Designing a minibinder against a phage tail assembly protein

A methionine on a loop of this phage tail assembly protein is the landmark of the site, with side chains from two helices of the starting minibinder gathered around it. Every structure here is computed, and every change in binding is a prediction rather than a measurement.

Target: MALLNKDAILKADDMVFEDIPVPEWGGDIRLKTMTGTQRDAFEDKSMDQRGKDPKMNLTNFRARLLALCIVNEDGRRVFSDGEITLLGQKSANVLERLFNKAREMNGMDDKDVEELTKGFSDVPKEVSTSD

Starting binder: NEEEEEEYEDEEIREMKRLLLFIPLYAVSVLDRHDKEDIREAKKEIERLIDIIKARLKHYGHYPEFIKKQLESAEEIVKELDDLLKED

Co-folded model of the target and the binder:
């Protein structure tokens, strides 16, 4: 069993892509998983403690994640960081649908919360009941 | 000490930062929706995460100011959700 060297690590394709139909926009959007650098940047911006406001930053939150994940057929980002506001002007319903898919692809769903909370996750889930 | 811990951050701190990220993730899905059941569910998950992070901080024994400030922001989000639930 051989250890990976730098070249082998950099050549390995560890990204996931998925095409999502968006009939409201007349086509498909390709989502790509974030790199580690992108994930770190997203987390830092969401908890903007390096700025003047140490609060959680909900402004354009969905568009910020999507700008990192939406790619063209070459795998390059369609929206730059400077264009997040433009993306944020699109339908909230469409952004939310794409946002939820991007969360799932990037390990940001309930399964990931359970893994991080083991040992403290003894609080039972509430059974859904209709009143 | 003035050492930078950014590259080799303590695993416990990293996990707490990961947990903190889920709070805005849950909140944005319900803030532009007015279905009280969805708001109630998101609030419950956010409150659980806050309690877990507080418990981990207490066990960890070191209280980074960054984490404390983010918890304060999270509690403000819970108050906002609570206000939405109390409107008739």
């Amino acid at each position: 069993m051989a250890l990976l060297n730098k070249d082998a690590i950099l050549k390995a394709d560890d990204m996931v892509f998925e095409d999502i139909p968006v009939p409201e926009w007349g086509g498909d959007i390709r989502l790509k998983t974030m790199t580690g650098t992108q994930r770190d940047a997203f987390e830092d911006k969401s908890m903007d403690q390096r700025g003047k406001d140490p609060k959680m930053n909900l402004t354009n939150f969905r568009a910020r994640l999507l700008a990192l994940c939406i790619v063209n057929e070459d795998g390059r980002r369609v929206f730059s960081d400077g264009e997040i506001t433009l993306l944020g002007q699109k339908s909230a319903n469409v952004l939310e649908r794409l946002f939820n898919k991007a969360r799932e692809m990037n390990g940001m769903d309930d399964k990931d919360v359970e893994e991080l909370t083991k040992g403290f996750s003894d609080v039972p889930k509430e059974v859904s009941t209709s009143d | 000490n003035e050492e930078e811990e950014e590259e080799y951050e303590d695993e416990e701190i990293r996990e707490m930062k990961r947990l903190l990220l889920f709070i805005p993730l849950y909140a944005v899905s319900v803030l532009d929706r007015h279905d009280k059941e969805d708001i109630r569910e998101a609030k419950k998950e956010i409150e659980r995460l806050i309690d877990i992070i507080k418990a981990r901080l207490k066990h960890y024994g070191h209280y980074p100011e960054f984490i404390k400030k983010q918890l304060e922001s999270a509690e403000e989000i819970v108050k906002e959700l609570d206000d939405l639930l109390k409107e008739d």

The binder has 88 residues and three helices. Helix 1 lays nonpolar side chains across the target's M56, F61 and L116, helix 2 meets the target's F120, and helix 3 follows the loop bearing M56. Each candidate makes substitutions in the template, the best binder so far, and is compared with it.

1. What does L19M do in helix 1, where the leucine rests against the target's L116? Result: Predicted affinity hardly moves, and the template stays. Methionine keeps the same partner, so either nonpolar side chain seems adequate here.

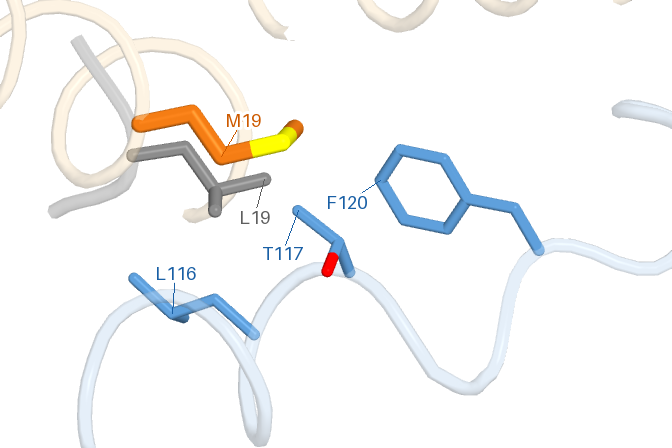
L19M beside the target's L116, T117 and F120, with the old side chain gray, the new one orange and target residues blue. In every panel, a dashed line is a polar contact in that particular model; only those that persist from model to model count as bonds in the text.

2. How does E15T+S29R+A74V fare? In helix 1, E15 contacts the target's L116, and S29 only grazes its E96, F99, N100 and R103; in helix 3, A74 touches the target's M56. Result: The calculation disfavors it. The binder shifts, and its I23, P24 and new V74 are all out of steady contact with the target's M56. T15 meets the target's F120, while R29 sits near the target's R103. Charge repulsion and a disturbed methionine site are both plausible causes, but the substitutions cannot be separated.

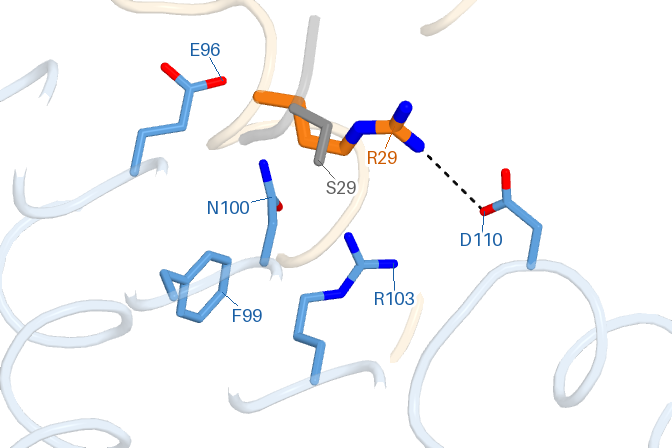
S29R with the target's E96, F99, N100, R103 and D110.

3. What comes of adding a methyl group with S73T? This helix 3 serine lies against the target's K55 and M56 and hydrogen-bonds to the M56 backbone. Result: Predicted affinity falls. Threonine loses those contacts and merely brushes the target's P54, and the binder's A74 also leaves the target's M56. The branched side chain probably cannot sit as close to the loop as serine does.

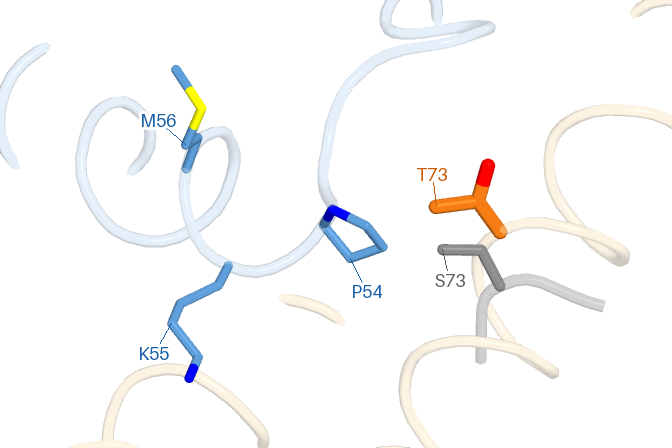
S73T with the target's P54, K55 and M56.

4. What about L19M+A55K+Q70N, one substitution in each helix? L19 touches the target's L116, A55 its F120, and Q70 its M47 and M56. Result: The candidate scores level with the template and is not kept. M19 holds the same contact, and K55 finds no steady partner. N70 gives up the target's M56 but stays on M47 and hydrogen-bonds to its backbone, so the shorter amide may trade one loop contact for another.

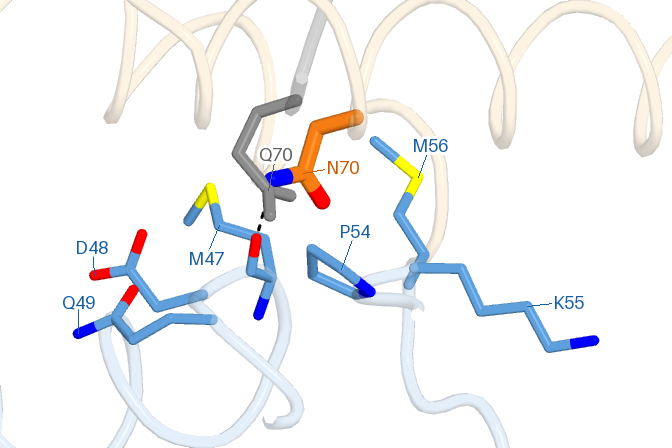
Q70N with the target's M47, D48, Q49, P54, K55 and M56.

5. What happens with S29Y, at the helix 1 serine that skims the target's E96, F99, N100 and R103? Result: It scores below the template. Tyrosine makes only glancing contact with the target's R62 and E96, while the binder's V28 loses the target's F99 and the binder's S73 packs less against the target's M56. The rigid ring appears to disturb the fit without finding a seat of its own.

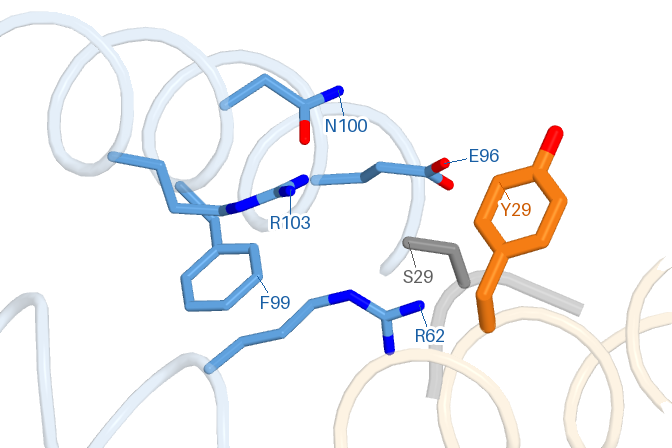
S29Y with the target's R62, E96, F99, N100 and R103.

6. Where does E15I+F66Q+E76D lead? E15 leans on the target's L116; in helix 3, F66 touches the target's Q49 and E76 forms a salt bridge with its K55. Result: Predicted affinity is essentially unchanged, so the template stands. I15 spreads over the target's L116, G119 and F120, but Q66 has no steady partner and the shorter D76 scarcely reaches the target's K55. Gains at one end of the site may offset losses at the other.

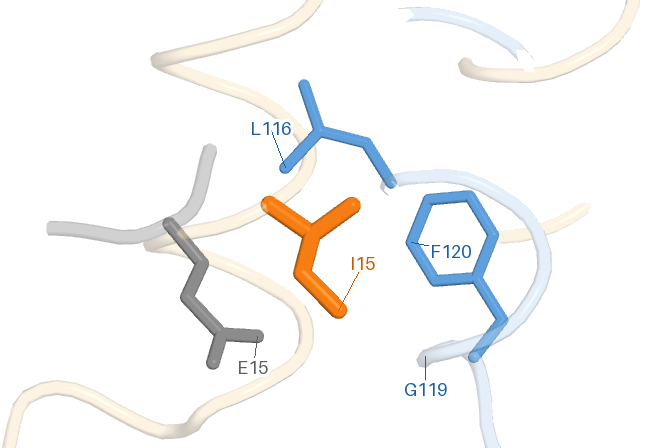
E15I with the target's L116, G119 and F120.

7. How does R18K play out in helix 1, where the arginine contacts the target's L116 and lies near the like-charged R39? Result: The calculation has no real preference, and arginine stays. Lysine keeps the nonpolar contact and is no longer close to the target's R39, which suggests that this repulsion costs little.

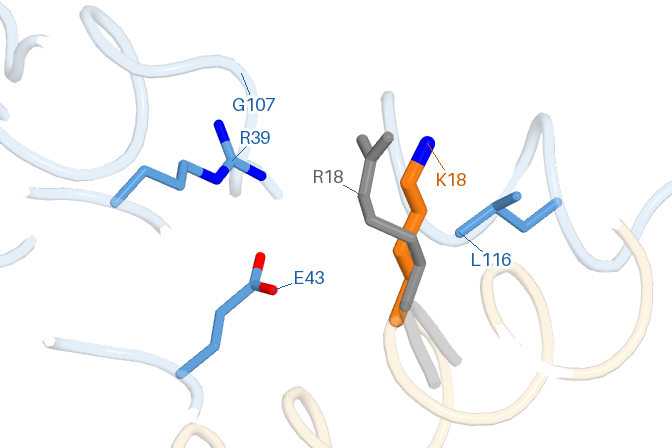
R18K with the target's R39, E43, G107 and L116.

8. What is the effect of E9S, in the loop before helix 1, where the glutamate has no steady target contact? Result: Predicted affinity rises, and this candidate becomes the template. Serine has no target partner either, yet the binder's E15 and M16 now meet the target's F120, and the binder's K17 meets the target's M47. The effect looks indirect, perhaps through the seating of helix 1 or reduced negative charge near an acidic target.

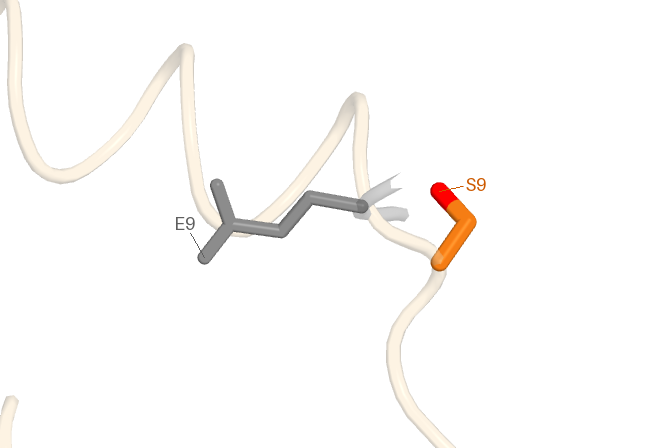
E9S, with the old binder laid onto the new pose and no target residue near enough to draw.

9. How does the calculation treat K17I+L21F+F66S? K17 in helix 1 contacts the target's M47, L21 in the same helix its F42 and F61, and F66 in helix 3 its M47 and Q49. Result: The candidate scores far below the template. The model cannot place it on the target with confidence, so there are no reliable new contacts to read and no single substitution to blame.

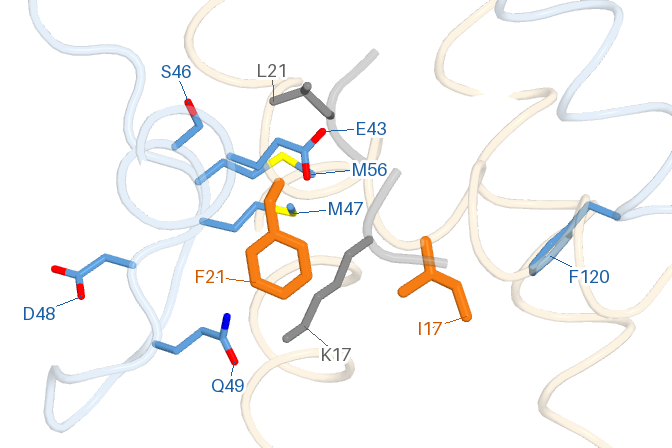
L21F and K17I, laid onto the template's pose, with the target's E43, S46, M47, D48, Q49, M56 and F120.

10. And L21F alone, replacing the leucine that sits against the target's F42 and F61? Result: Predicted affinity holds about steady, and leucine is retained. The ring keeps both partners and adds the target's E43, S46 and M108, while the binder's L49 loses the target's V113. There seems to be room for phenylalanine, so the previous drop probably involves K17I, F66S or the combination; both of those replace residues touching the target's M47.

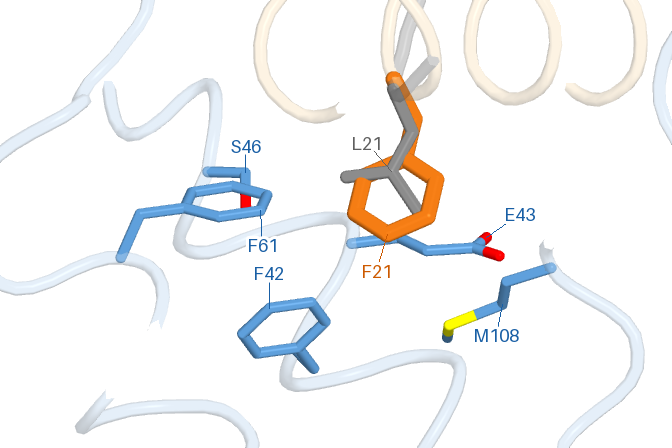
L21F with the target's F42, E43, S46, F61 and M108.

11. What follows from L20A, at the helix 1 leucine that contacts both M47 and M56 of the target? Result: Predicted affinity falls sharply. Alanine barely reaches the target's M56 and loses M47, and the binder's K17, P24 and L49 lose contacts too. The leucine likely anchors the helix by filling space between the methionines, which a methyl group cannot do.

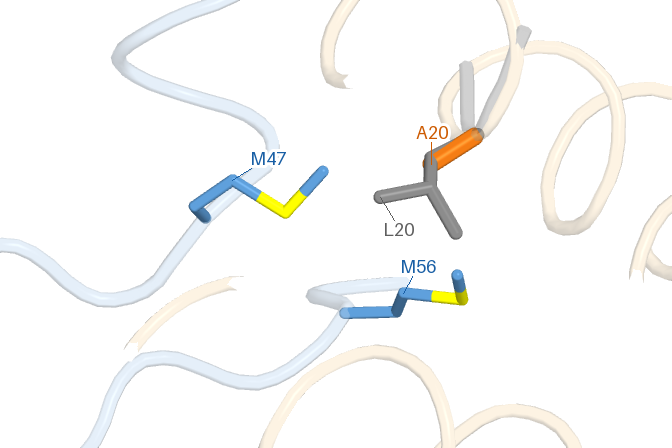
L20A with the target's M47 and M56.

12. What does A55N bring to helix 2, where the alanine now has no steady target partner? Result: It scores about the same as the template, which is unchanged. Asparagine touches the target's K125, but this peripheral contact apparently adds little.

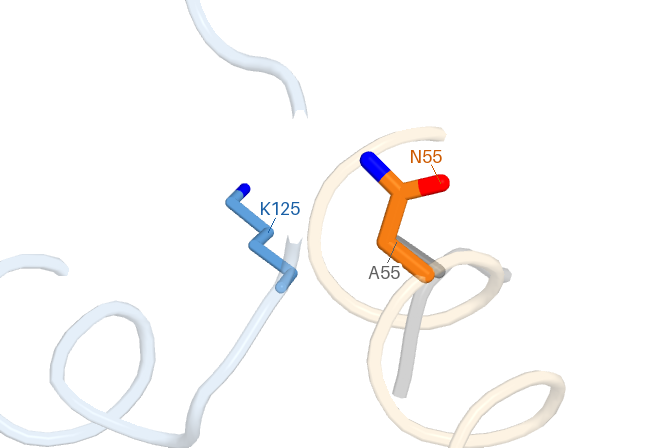
A55N with the target's K125.

13. How does E45K+L49S+Q70A turn out? In helix 2, E45 has no steady contact and L49 touches the target's V113. In helix 3, Q70 lies against the target's M47, K55 and M56 and hydrogen-bonds to the M56 backbone. Result: The calculation strongly disfavors it. K45 forms a salt bridge with the target's D110, but the binder's Y26 loses its hydrogen bond to that residue. S49 has no steady partner, and A70 only grazes the target's M56. Lost packing probably outweighs the new charge pair, though no substitution is isolated.

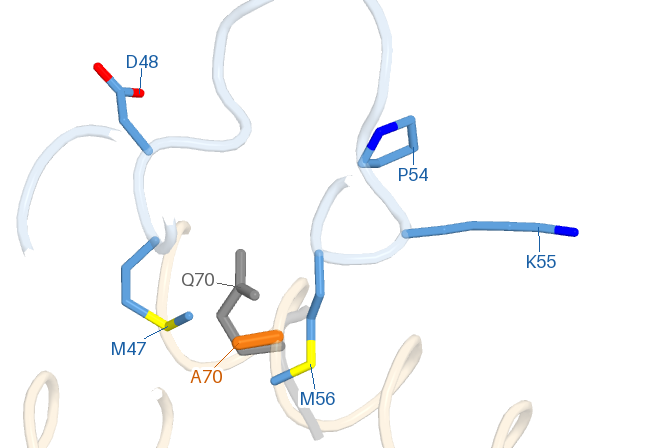
Q70A with the target's M47, D48, P54, K55 and M56.

14. What do we get from E6I+S29L+H59Y? E6, in the opening loop, has no steady contact; S29 now hydrogen-bonds to the target's E96; and H59 in helix 2 touches the target's V123. Result: The candidate scores above the template and replaces it. I6 has no steady partner, L29 packs against the target's F99, and Y59 extends over its V123, P124 and V127. Leucine may find a nonpolar fit that arginine and tyrosine miss at position 29, but the credit belongs to the set.

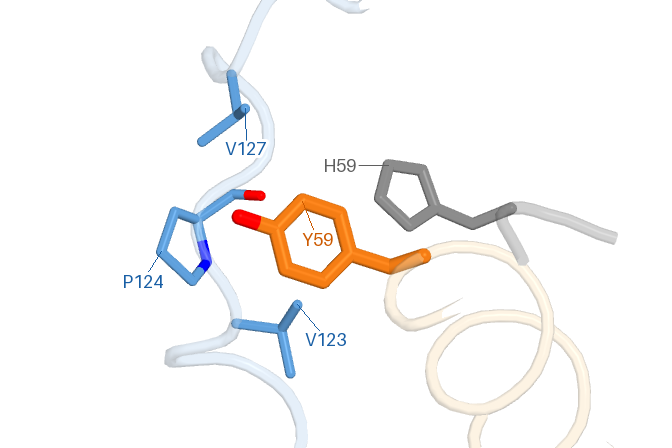
H59Y with the target's V123, P124 and V127.

15. What does K69R change in helix 3, where the lysine rests on the target's P54? Result: Predicted affinity falls, so lysine stays. Arginine keeps the proline contact, and the binder's E76 even gains a salt bridge with the target's K55. The contacts do not explain the decline.

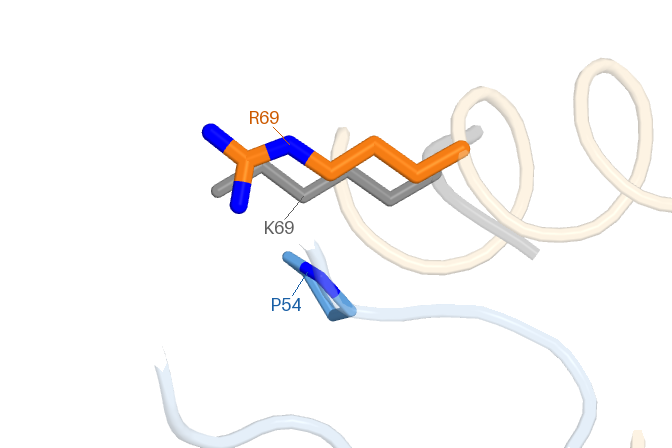
K69R with the target's P54.

16. What about reversing a charge with E41K, at a helix 2 glutamate without a steady target partner? Result: The calculation favors it, and it becomes the template. Lysine makes no steady contact itself, but the binder's R14 now hydrogen-bonds to the backbone of the target's D40, and the binder's I53 meets the target's F120. Longer-range attraction to the acidic target is a possible reason.

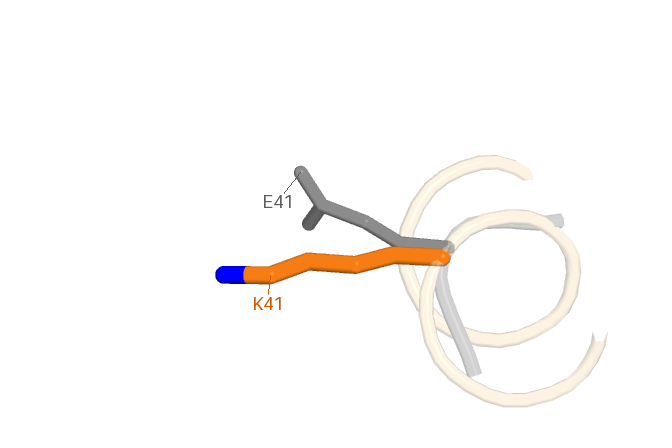
E41K, with no target residue near enough to draw.

The best design is this last template, E6I+E9S+S29L+E41K+H59Y. It scores far above the starting binder, and its interface is predicted with confidence.

Final binder: NEEEEIEYSDEEIREMKRLLLFIPLYAVLVLDRHDKEDIRKAKKEIERLIDIIKARLKYYGHYPEFIKKQLESAEEIVKELDDLLKED

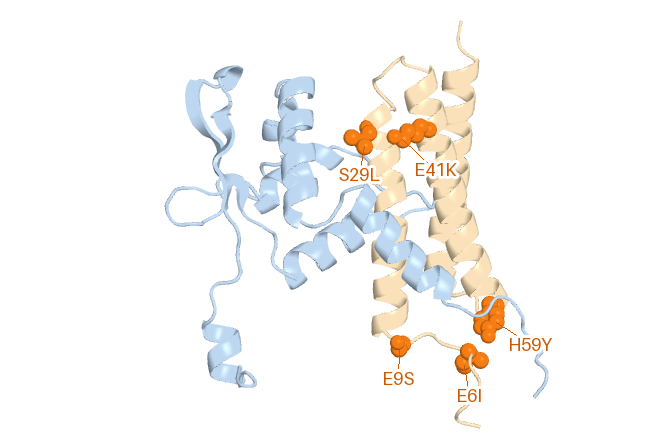
The whole final complex, with the target pale blue, the binder pale orange and side chains that differ from the start as orange spheres.

What does this target want from a binder? The predictions favor a nonpolar helix 1 face, above all a side chain as substantial as L20 against the target's M47 and M56. Binder position 21 accepts leucine or phenylalanine against the target's F42 and F61, and position 19 accepts leucine or methionine. Along the target's M56 loop, the calculation prefers a small, unbranched S73 and lysine over arginine at 69. Less certainly, since they change only in groups, it favors an amide at 70 and nonpolar L29, L49 and aromatic Y59 against the target's F99, V113 and V123.

Around this core, the final model has the binder's M16, L19, I52 and I53 on the target's F120, and its basic R14, K17 and R18 facing the target's acidic D40, E43 and D44. Replacing the outlying binder glutamates E9 and E41 is also favored. The predictions argue against shrinking L20, branching position 73, putting tyrosine at 29, or stripping several contacts from the target's methionines at once.